# Mutational analysis of a minibinder against a Brassica C2 domain-containing protein

The target is a C2 domain-containing protein from Brassica.

Target sequence: MEDKQLGVMRVHVKRGINLAIRDSTTRDPYVVVTLANQKVKTRVINSNCNPVWDEQLALTIKDVTDPIRMTVYDKDRFSGDDKMGDAEIDMRPFLEAHQMELDFQKLPNGCAIKRIRPGRTNCLAEESSITWSNGKIIQDMILRLRNVECGELEIMLELADGPGCKGLGREGSKKTSWMQTKQLD

Starting binder sequence: QSLSEEELMEIFMDMLESFLERNGISFEDIDDDDGGISSEIWRKLKFLLDMFEIILEQHRRQNQ

This is the structural model for those sequences.
């Protein structure tokens, strides 16, 4: 069976901003990130409604149309974890930038190459820029959480380094670089 | 070392020419707006031209 990966998305989950308070006296937030049938999560940060996780989570890209879904949970020691809101990310503009096959090395470092405005079809709290920065295309986002009265997430997208990232991978049998980090010893 | 606006425009033109050559498109094909250019290629061309505008605006603001 062929490995039909398009690449590995590295989702940098930087922080939560003004996360909603429920009836409990403390909030112990963590973030679950899904892409298709994949699920990864951050650590729990105790007693903080403005948590700084600063964690990089890796997800395999197989279909550019699949959204990245983020859900914030409050870890409850005595009952099931409560949701503190959710958001979706559309990967397509970010991935399209990589598929342009341009010589971005000629462009000024730190320049914005595309801007995506907040709208009814996305979860952006403010304009998001796709930027050429330090030899990579990145996208910074502030996401407004849904199904909750307040709260935002700050995240950044990048593709992981490796042969599979070139042209968003028509390299059938290859595994992604993140899946091979366990083989270092 | 900062780039002049002229140098930046030369980079833009080189990138545009490379894009068109790679996709088998001439400048004349763009003006015709016919069915010879796929919607995917039009979308990518728009991405490229919009990118030039963003970068040029940023450059001009930094040099004022």

All structures and outcomes below come from a structural model and remain predictions, unverified by experiment.

## 1. Leu3Met and Ile54Leu

The first variant changes binder leucine 3 to methionine and isoleucine 54 to leucine. Leu3, in a loop, grazes target Pro108, while Ile54, in helix 3, lies against target Ala112, Lys114 and Arg115.

The variant ranks higher than the starting design and becomes the parent. Met3 only brushes target Lys106, and binder Phe19 loses contact with target Met100. Leu54 keeps the old contacts and adds target Ile113, so its branching may fit this strand better, although neither mutation is tested alone.

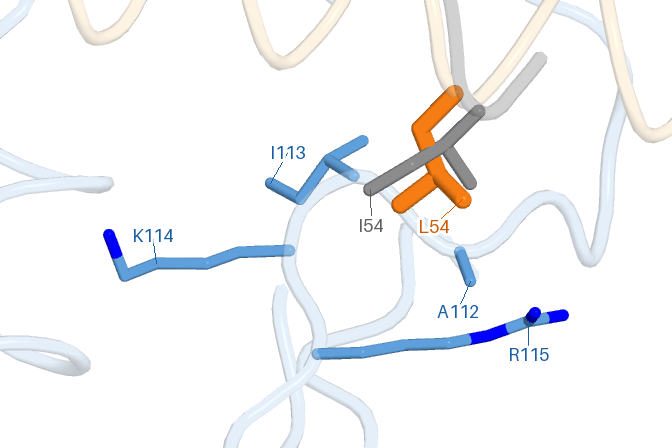
Isoleucine 54 to leucine beside target Ala112, Ile113, Lys114 and Arg115, with the old side chain gray, the new one orange and target residues blue. These views use one predicted model apiece and draw its polar contacts as dashes; the text goes by what most predictions agree on, which may be fewer bonds.

## 2. Ile11Leu and Leu48Phe

Isoleucine 11 to leucine, in helix 1, is paired with leucine 48 to phenylalanine, in helix 3. The original residues rest on target Lys106 and Leu102, respectively.

The calculation disfavors the pair. Both replacements keep their partners and binder Lys44 gains a hydrogen bond to the target Gln99 backbone, but binder Leu8 and Met51 lose target Pro108 and Leu107, respectively. The reshaped side chains may disturb neighboring packing.

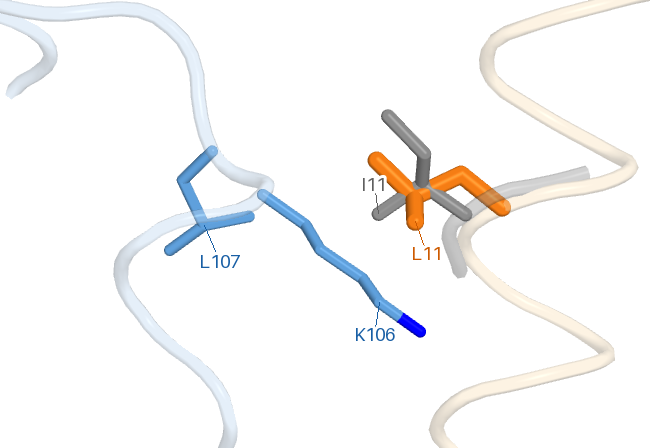
Isoleucine 11 to leucine, with target Lys106 and Leu107.

## 3. Met9Glu and Ile55Val

This variant changes methionine 9 to glutamate and isoleucine 55 to valine. Met9 has no persistent target contact, whereas Ile55, in helix 3, nestles against target Leu107, Pro108 and Cys111.

The result is predicted to be neutral, and the parent is retained. Glu9 stays off the interface, and the shorter Val55 only skims the target. New packing of binder Met51 on target Phe104 and binder Gln58 on target Cys111 may compensate.

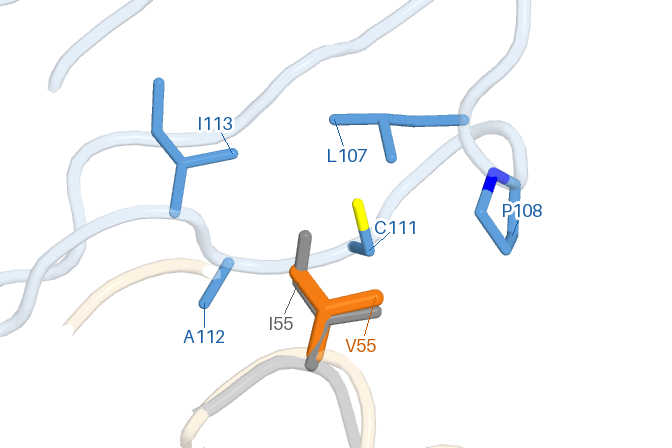
Isoleucine 55 to valine, with target Leu107, Pro108, Cys111, Ala112 and Ile113.

## 4. Arg43Lys and Gln62Ala

In helix 3, the mutations are arginine 43 to lysine and glutamine 62 to alanine. Arg43 forms a salt bridge with target Glu96; Gln62 makes no stable contact.

Both are predicted to be tolerated together, without displacing the parent. Lys43 keeps the charge but hardly reaches target Glu96. The salt bridge may be dispensable, or its loss offset by binder Phe19 and Leu48 settling on target Met100.

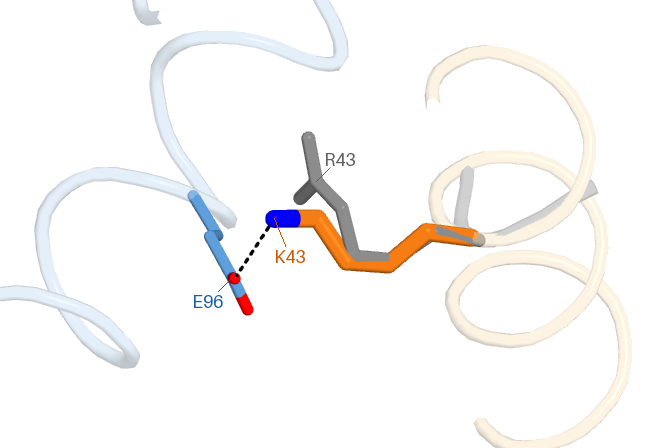
Arginine 43 to lysine, with target Glu96.

## 5. Lys44Glu and Phe47Gln

Lysine 44 to glutamate accompanies phenylalanine 47 to glutamine, also in helix 3. Both original residues contact target Met100, and Phe47 additionally covers target Glu96, Ala97 and Lys114.

This variant is predicted to bind much worse than the parent. Glu44 leaves the interface and Gln47 retains only glancing contacts. A polar amide probably cannot replace the ring's broad nonpolar face, and the added negative charge may be unwelcome near target Glu96.

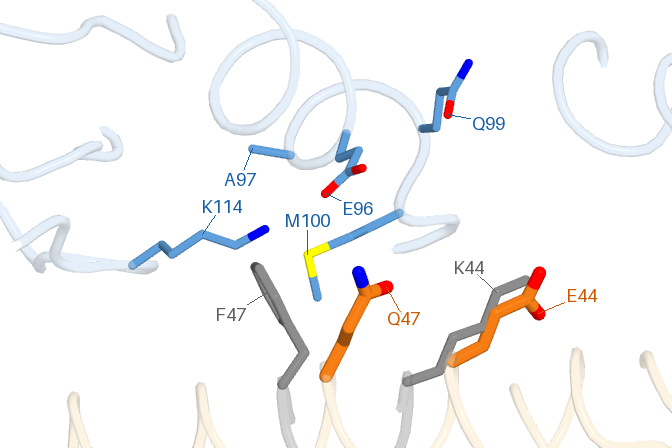
Phenylalanine 47 to glutamine and lysine 44 to glutamate, with target Glu96, Ala97, Gln99, Met100 and Lys114.

## 6. Glu10Gln and Leu20Ala

Helix 1 receives glutamate 10 to glutamine and leucine 20 to alanine. Neither original residue engages the target.

The ranking is essentially unchanged, so the parent stays. The replacements also lie outside the interface, which probably explains the indifference, despite new packing of binder Phe19 on target Met100 and binder Met51 on target Phe104.

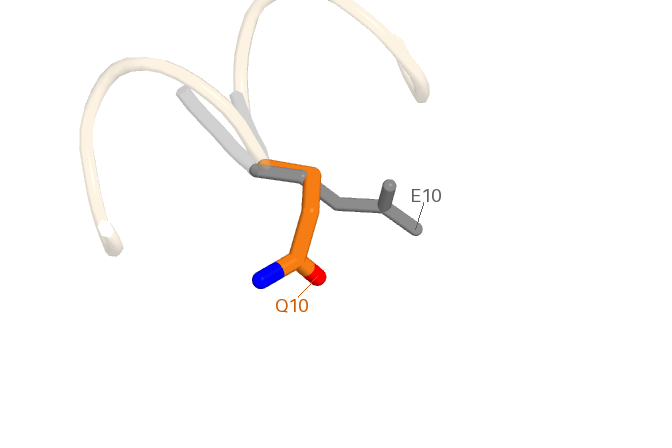
Close-up of glutamate 10 to glutamine, with no target residue near enough to draw.

## 7. Asp31Ala and Phe47Trp

Here the mutations are aspartate 31 to alanine and phenylalanine 47 to tryptophan. Asp31, in helix 2, has no lasting target contact, while Phe47 sits on target Glu96, Ala97, Met100 and Lys114.

The combination is predicted to be beneficial and becomes the new parent. Trp47 keeps target Glu96, Ala97 and Met100 but gives up Lys114, and binder Met51 shifts from target Leu102 to Phe104. The larger indole may cover the target helix more fully. Ala31 remains off the interface but could contribute by stabilizing its own helix.

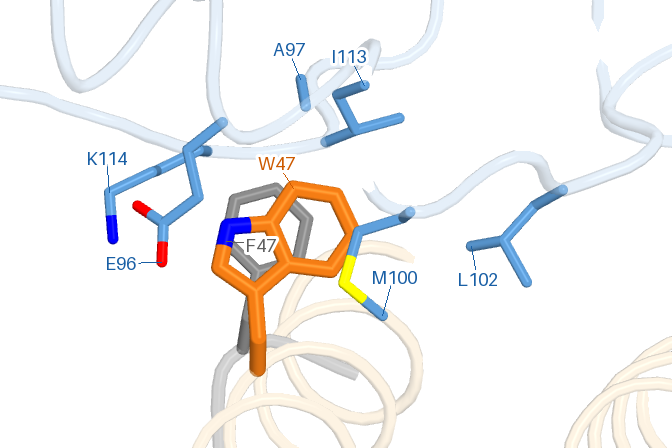
Phenylalanine 47 to tryptophan, with target Glu96, Ala97, Met100, Leu102, Ile113 and Lys114.

## 8. Glu10Gln and Gln62Ala

Glutamate 10 to glutamine and glutamine 62 to alanine are now combined. Neither position has a steady partner on the target.

The variant ranks level with the parent and is not kept. No new contacts form, consistent with both positions being peripheral.

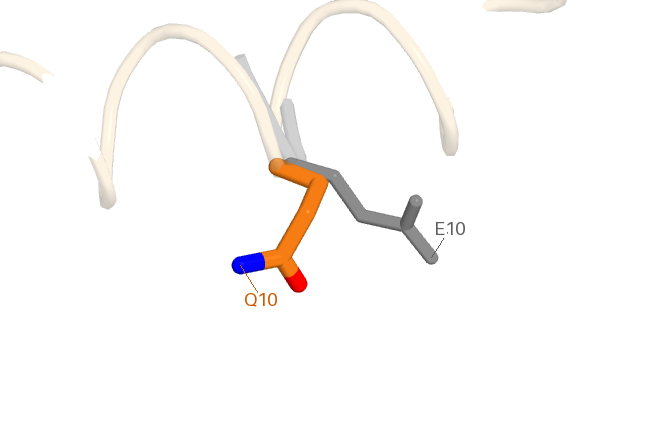
Glutamate 10 to glutamine, with no target residue within drawing range.

## 9. Met13Glu and Asp34Ser

This variant carries methionine 13 to glutamate in helix 1 and aspartate 34 to serine in a loop. Both original residues are clear of the target.

The predicted effect is neutral, leaving the parent in place. Neither replacement reaches the target, so charge at these sites seems to matter little.

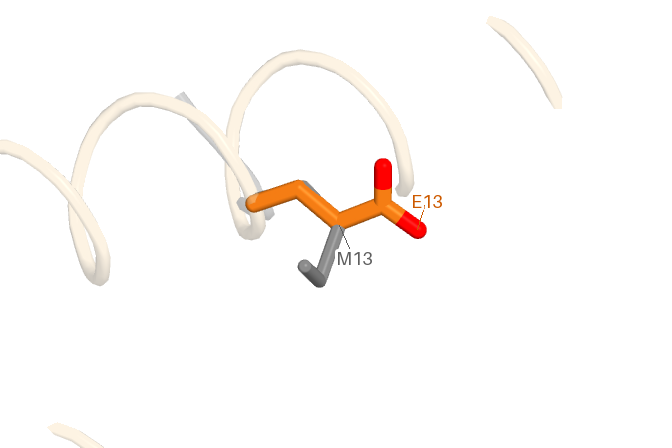
Methionine 13 to glutamate, with no target residue close enough to show.

## 10. Arg43Tyr and Leu54Phe

Arginine 43 to tyrosine is combined with leucine 54 to phenylalanine. Arg43 pairs with target Glu96, and Leu54 lies along the target from Ala112 to Arg115.

The variant ranks lower than the parent. Tyr43 replaces the salt bridge with a hydrogen bond and packs against target Glu96 and Met100, while Phe54 keeps leucine's partners. Despite some gains elsewhere, binder Leu8 loses target Pro108, binder Arg22 loses its bond to the target Met100 backbone, and binder Gln58 no longer packs on target Ala112. The bulky rings may shift the binder's seating.

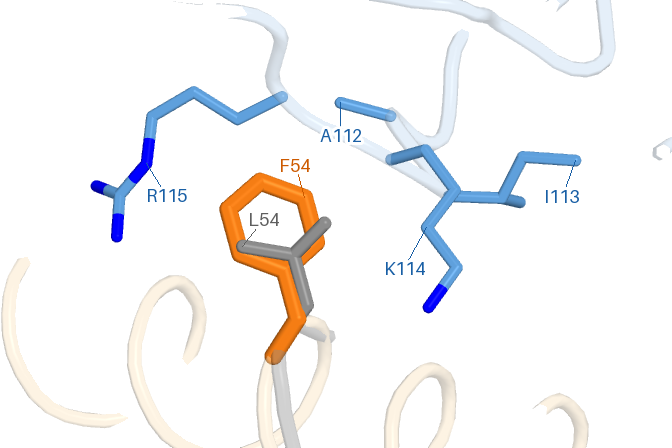
Leucine 54 to phenylalanine, with the old binder overlaid on the new pose, beside target Ala112, Ile113, Lys114 and Arg115.

## 11. Met51Phe and Ile55Pro

Within helix 3, the changes are methionine 51 to phenylalanine and isoleucine 55 to proline. Met51 contacts target Phe104, Leu107 and Ile113; Ile55 contacts target Leu107 and Cys111.

The pair is predicted to be highly damaging. Both positions lose target Leu107, although binder Ile11 gains it. Proline lacks the backbone amide hydrogen that a helix needs and probably distorts it, while a rigid ring may fit less well than flexible methionine.

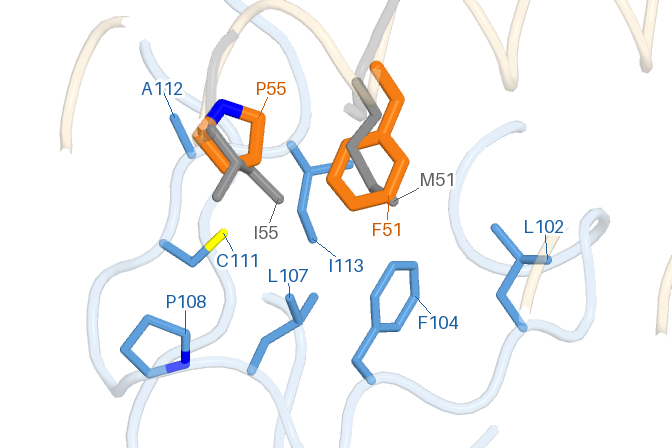
Methionine 51 to phenylalanine and isoleucine 55 to proline, with target Leu102, Phe104, Leu107, Pro108, Cys111, Ala112 and Ile113.

## 12. Met13Glu and Arg22Lys

Methionine 13 to glutamate returns alongside arginine 22 to lysine, both in helix 1. Met13 is off the interface, whereas Arg22 hydrogen-bonds to the backbone of target Met100 and Glu101.

The calculation has no clear preference, and the parent stands. Lys22 keeps only the bond to target Glu101, which apparently suffices.

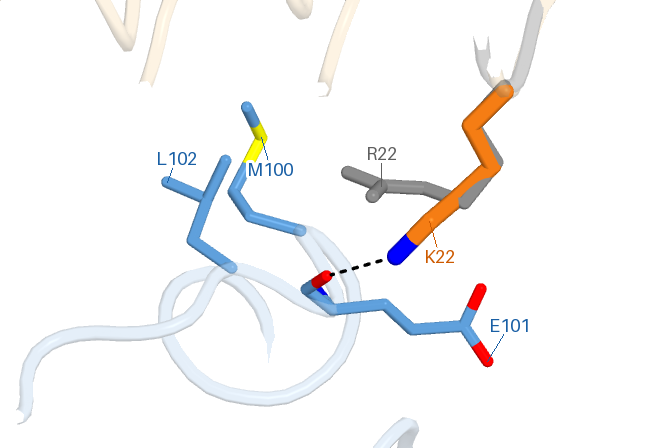
Arginine 22 to lysine, with target Met100, Glu101 and Leu102.

## 13. Lys44Arg and Trp47His

The mutations are lysine 44 to arginine and tryptophan 47 to histidine. Lys44 leans on target Met100, and Trp47 spans target Glu96, Ala97 and Met100.

This variant ranks far below the parent. Arg44 scarcely touches target Met100, and His47 retains that residue alone. As with glutamine, a smaller, more polar side chain at 47 probably leaves the patch poorly covered, although position 44 changes in both cases.

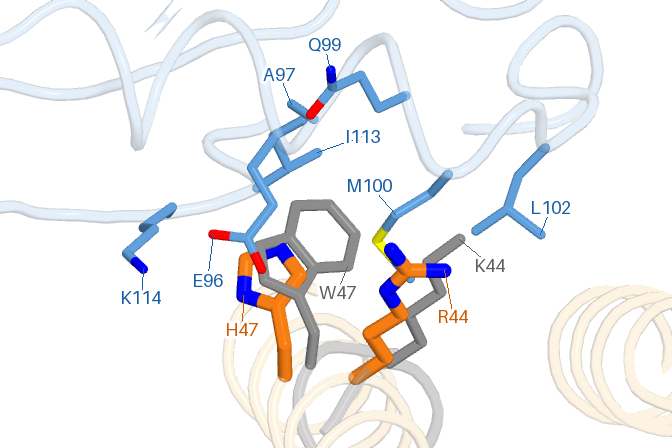
Tryptophan 47 to histidine and lysine 44 to arginine, with target Glu96, Ala97, Gln99, Met100, Leu102, Ile113 and Lys114.

## 14. Ile11Val and Met15Ile

Isoleucine 11 to valine and methionine 15 to isoleucine alter helix 1. Ile11 meets target Lys106, and Met15 meets target Leu102 and Leu107.

The mutations are predicted to be tolerated but are not carried forward. Val11 adds target Leu107, while Ile15 loses target Leu102. Both remain hydrophobic, and the gain and loss may cancel.

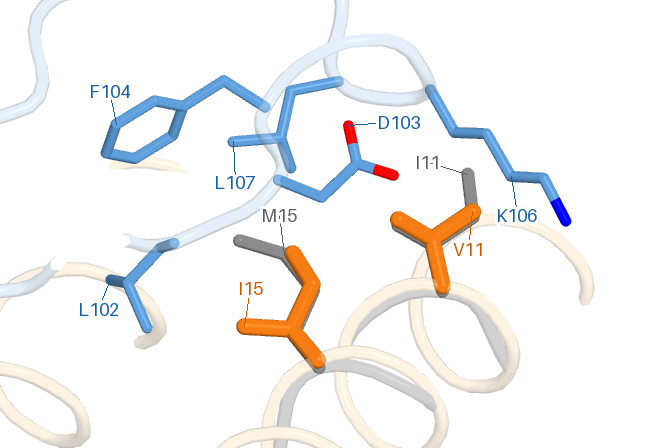
Methionine 15 to isoleucine and isoleucine 11 to valine, with target Leu102, Asp103, Phe104, Lys106 and Leu107.

## 15. Met51Gly and Gln58Asn

This variant changes methionine 51 to glycine and glutamine 58 to asparagine. Met51 sits among target Phe104, Leu107 and Ile113, while Gln58 packs against target Ala112 and hydrogen-bonds to its backbone.

The calculation strongly disfavors the result. Gly51 barely meets target Ile113, and the shorter Asn58 loses the hydrogen bond. Glycine probably leaves a cavity and loosens the helix. New salt bridges from binder Asp14 and Arg22 to target Lys106 and Glu101 do not make up the difference.

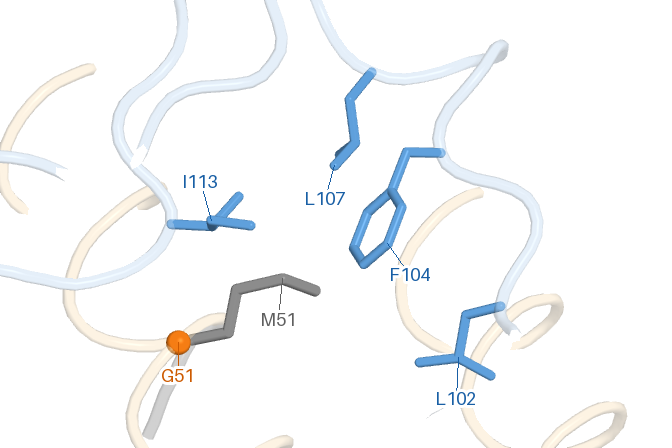
Methionine 51 to glycine, with target Leu102, Phe104, Leu107 and Ile113.

## 16. Met3Ile and Leu54His

Methionine 3 to isoleucine is paired with leucine 54 to histidine. Met3 grazes target Lys106, and Leu54 rests on target Ala112 through Arg115.

Predicted binding is far worse than the parent's. Ile3 packs against target Pro108, but His54 makes only faint contacts, and binder Gln58 loses its packing on target Ala112. A polar ring probably suits this strand less well than an aliphatic side chain.

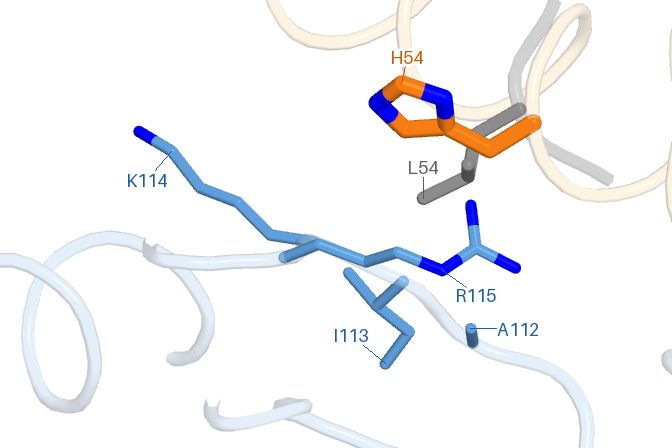
Leucine 54 to histidine, with target Ala112, Ile113, Lys114 and Arg115.

## 17. Phe12Asn and Asp14His

In helix 1, phenylalanine 12 to asparagine accompanies aspartate 14 to histidine. The original residues lightly touch target Leu107 and Lys106, respectively.

The pair is predicted to be severely deleterious. Neither replacement holds a target contact, but such small losses hardly explain the result. Phe12 may support the binder's own core, or Asp14 may offer useful charge near target Lys106.

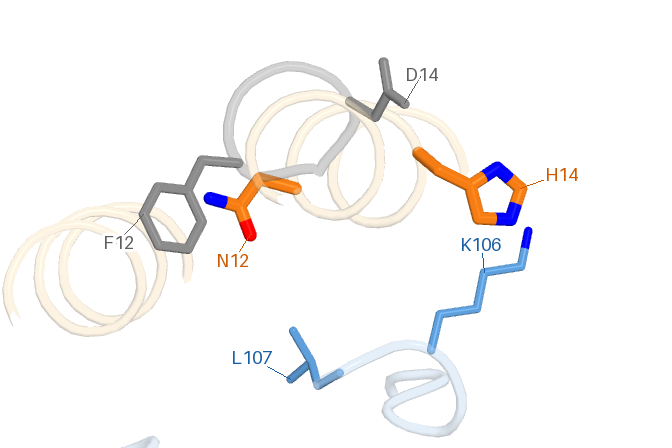
Phenylalanine 12 to asparagine and aspartate 14 to histidine, with target Lys106 and Leu107.

## What the predictions favor

The best design is variant 7, which ranks far higher than the starting binder and has a confidently predicted interface. It carries leucine 3 to methionine, aspartate 31 to alanine, phenylalanine 47 to tryptophan and isoleucine 54 to leucine.

Final binder sequence: QSMSEEELMEIFMDMLESFLERNGISFEDIADDDGGISSEIWRKLKWLLDMFELILEQHRRQNQ

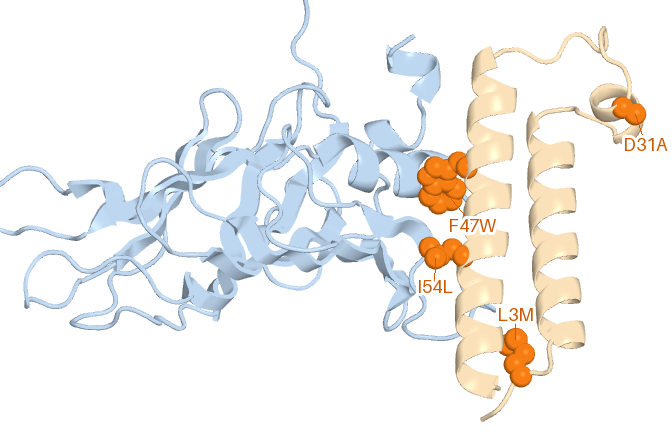
The final complex, with the target pale blue, the binder pale orange and side chains that differ from the start as orange spheres.

Because every variant pairs mutations, individual preferences are inferred. The predictions favor a hydrophobic face on binder helix 3: a large aromatic at 47 over target Glu96, Ala97 and Met100, methionine at 51 among target Phe104, Leu107 and Ile113, and leucine at 54 along target Ala112 to Arg115. Leucine at 48 and isoleucine or valine at 55 extend this face, while aliphatic residues at 11 and 15 meet the target loop around Lys106 and Leu107.

At the edges, binder Gln58 and a basic residue at 22 bond to the target backbone, and position 43 accepts arginine or lysine. Binder Phe12, Asp14 and Lys44 are best retained. The calculation disfavors variants with small polar residues at 47, histidine at 54, glycine or proline within helix 3, or added aromatic bulk at 43, 48, 51 or 54.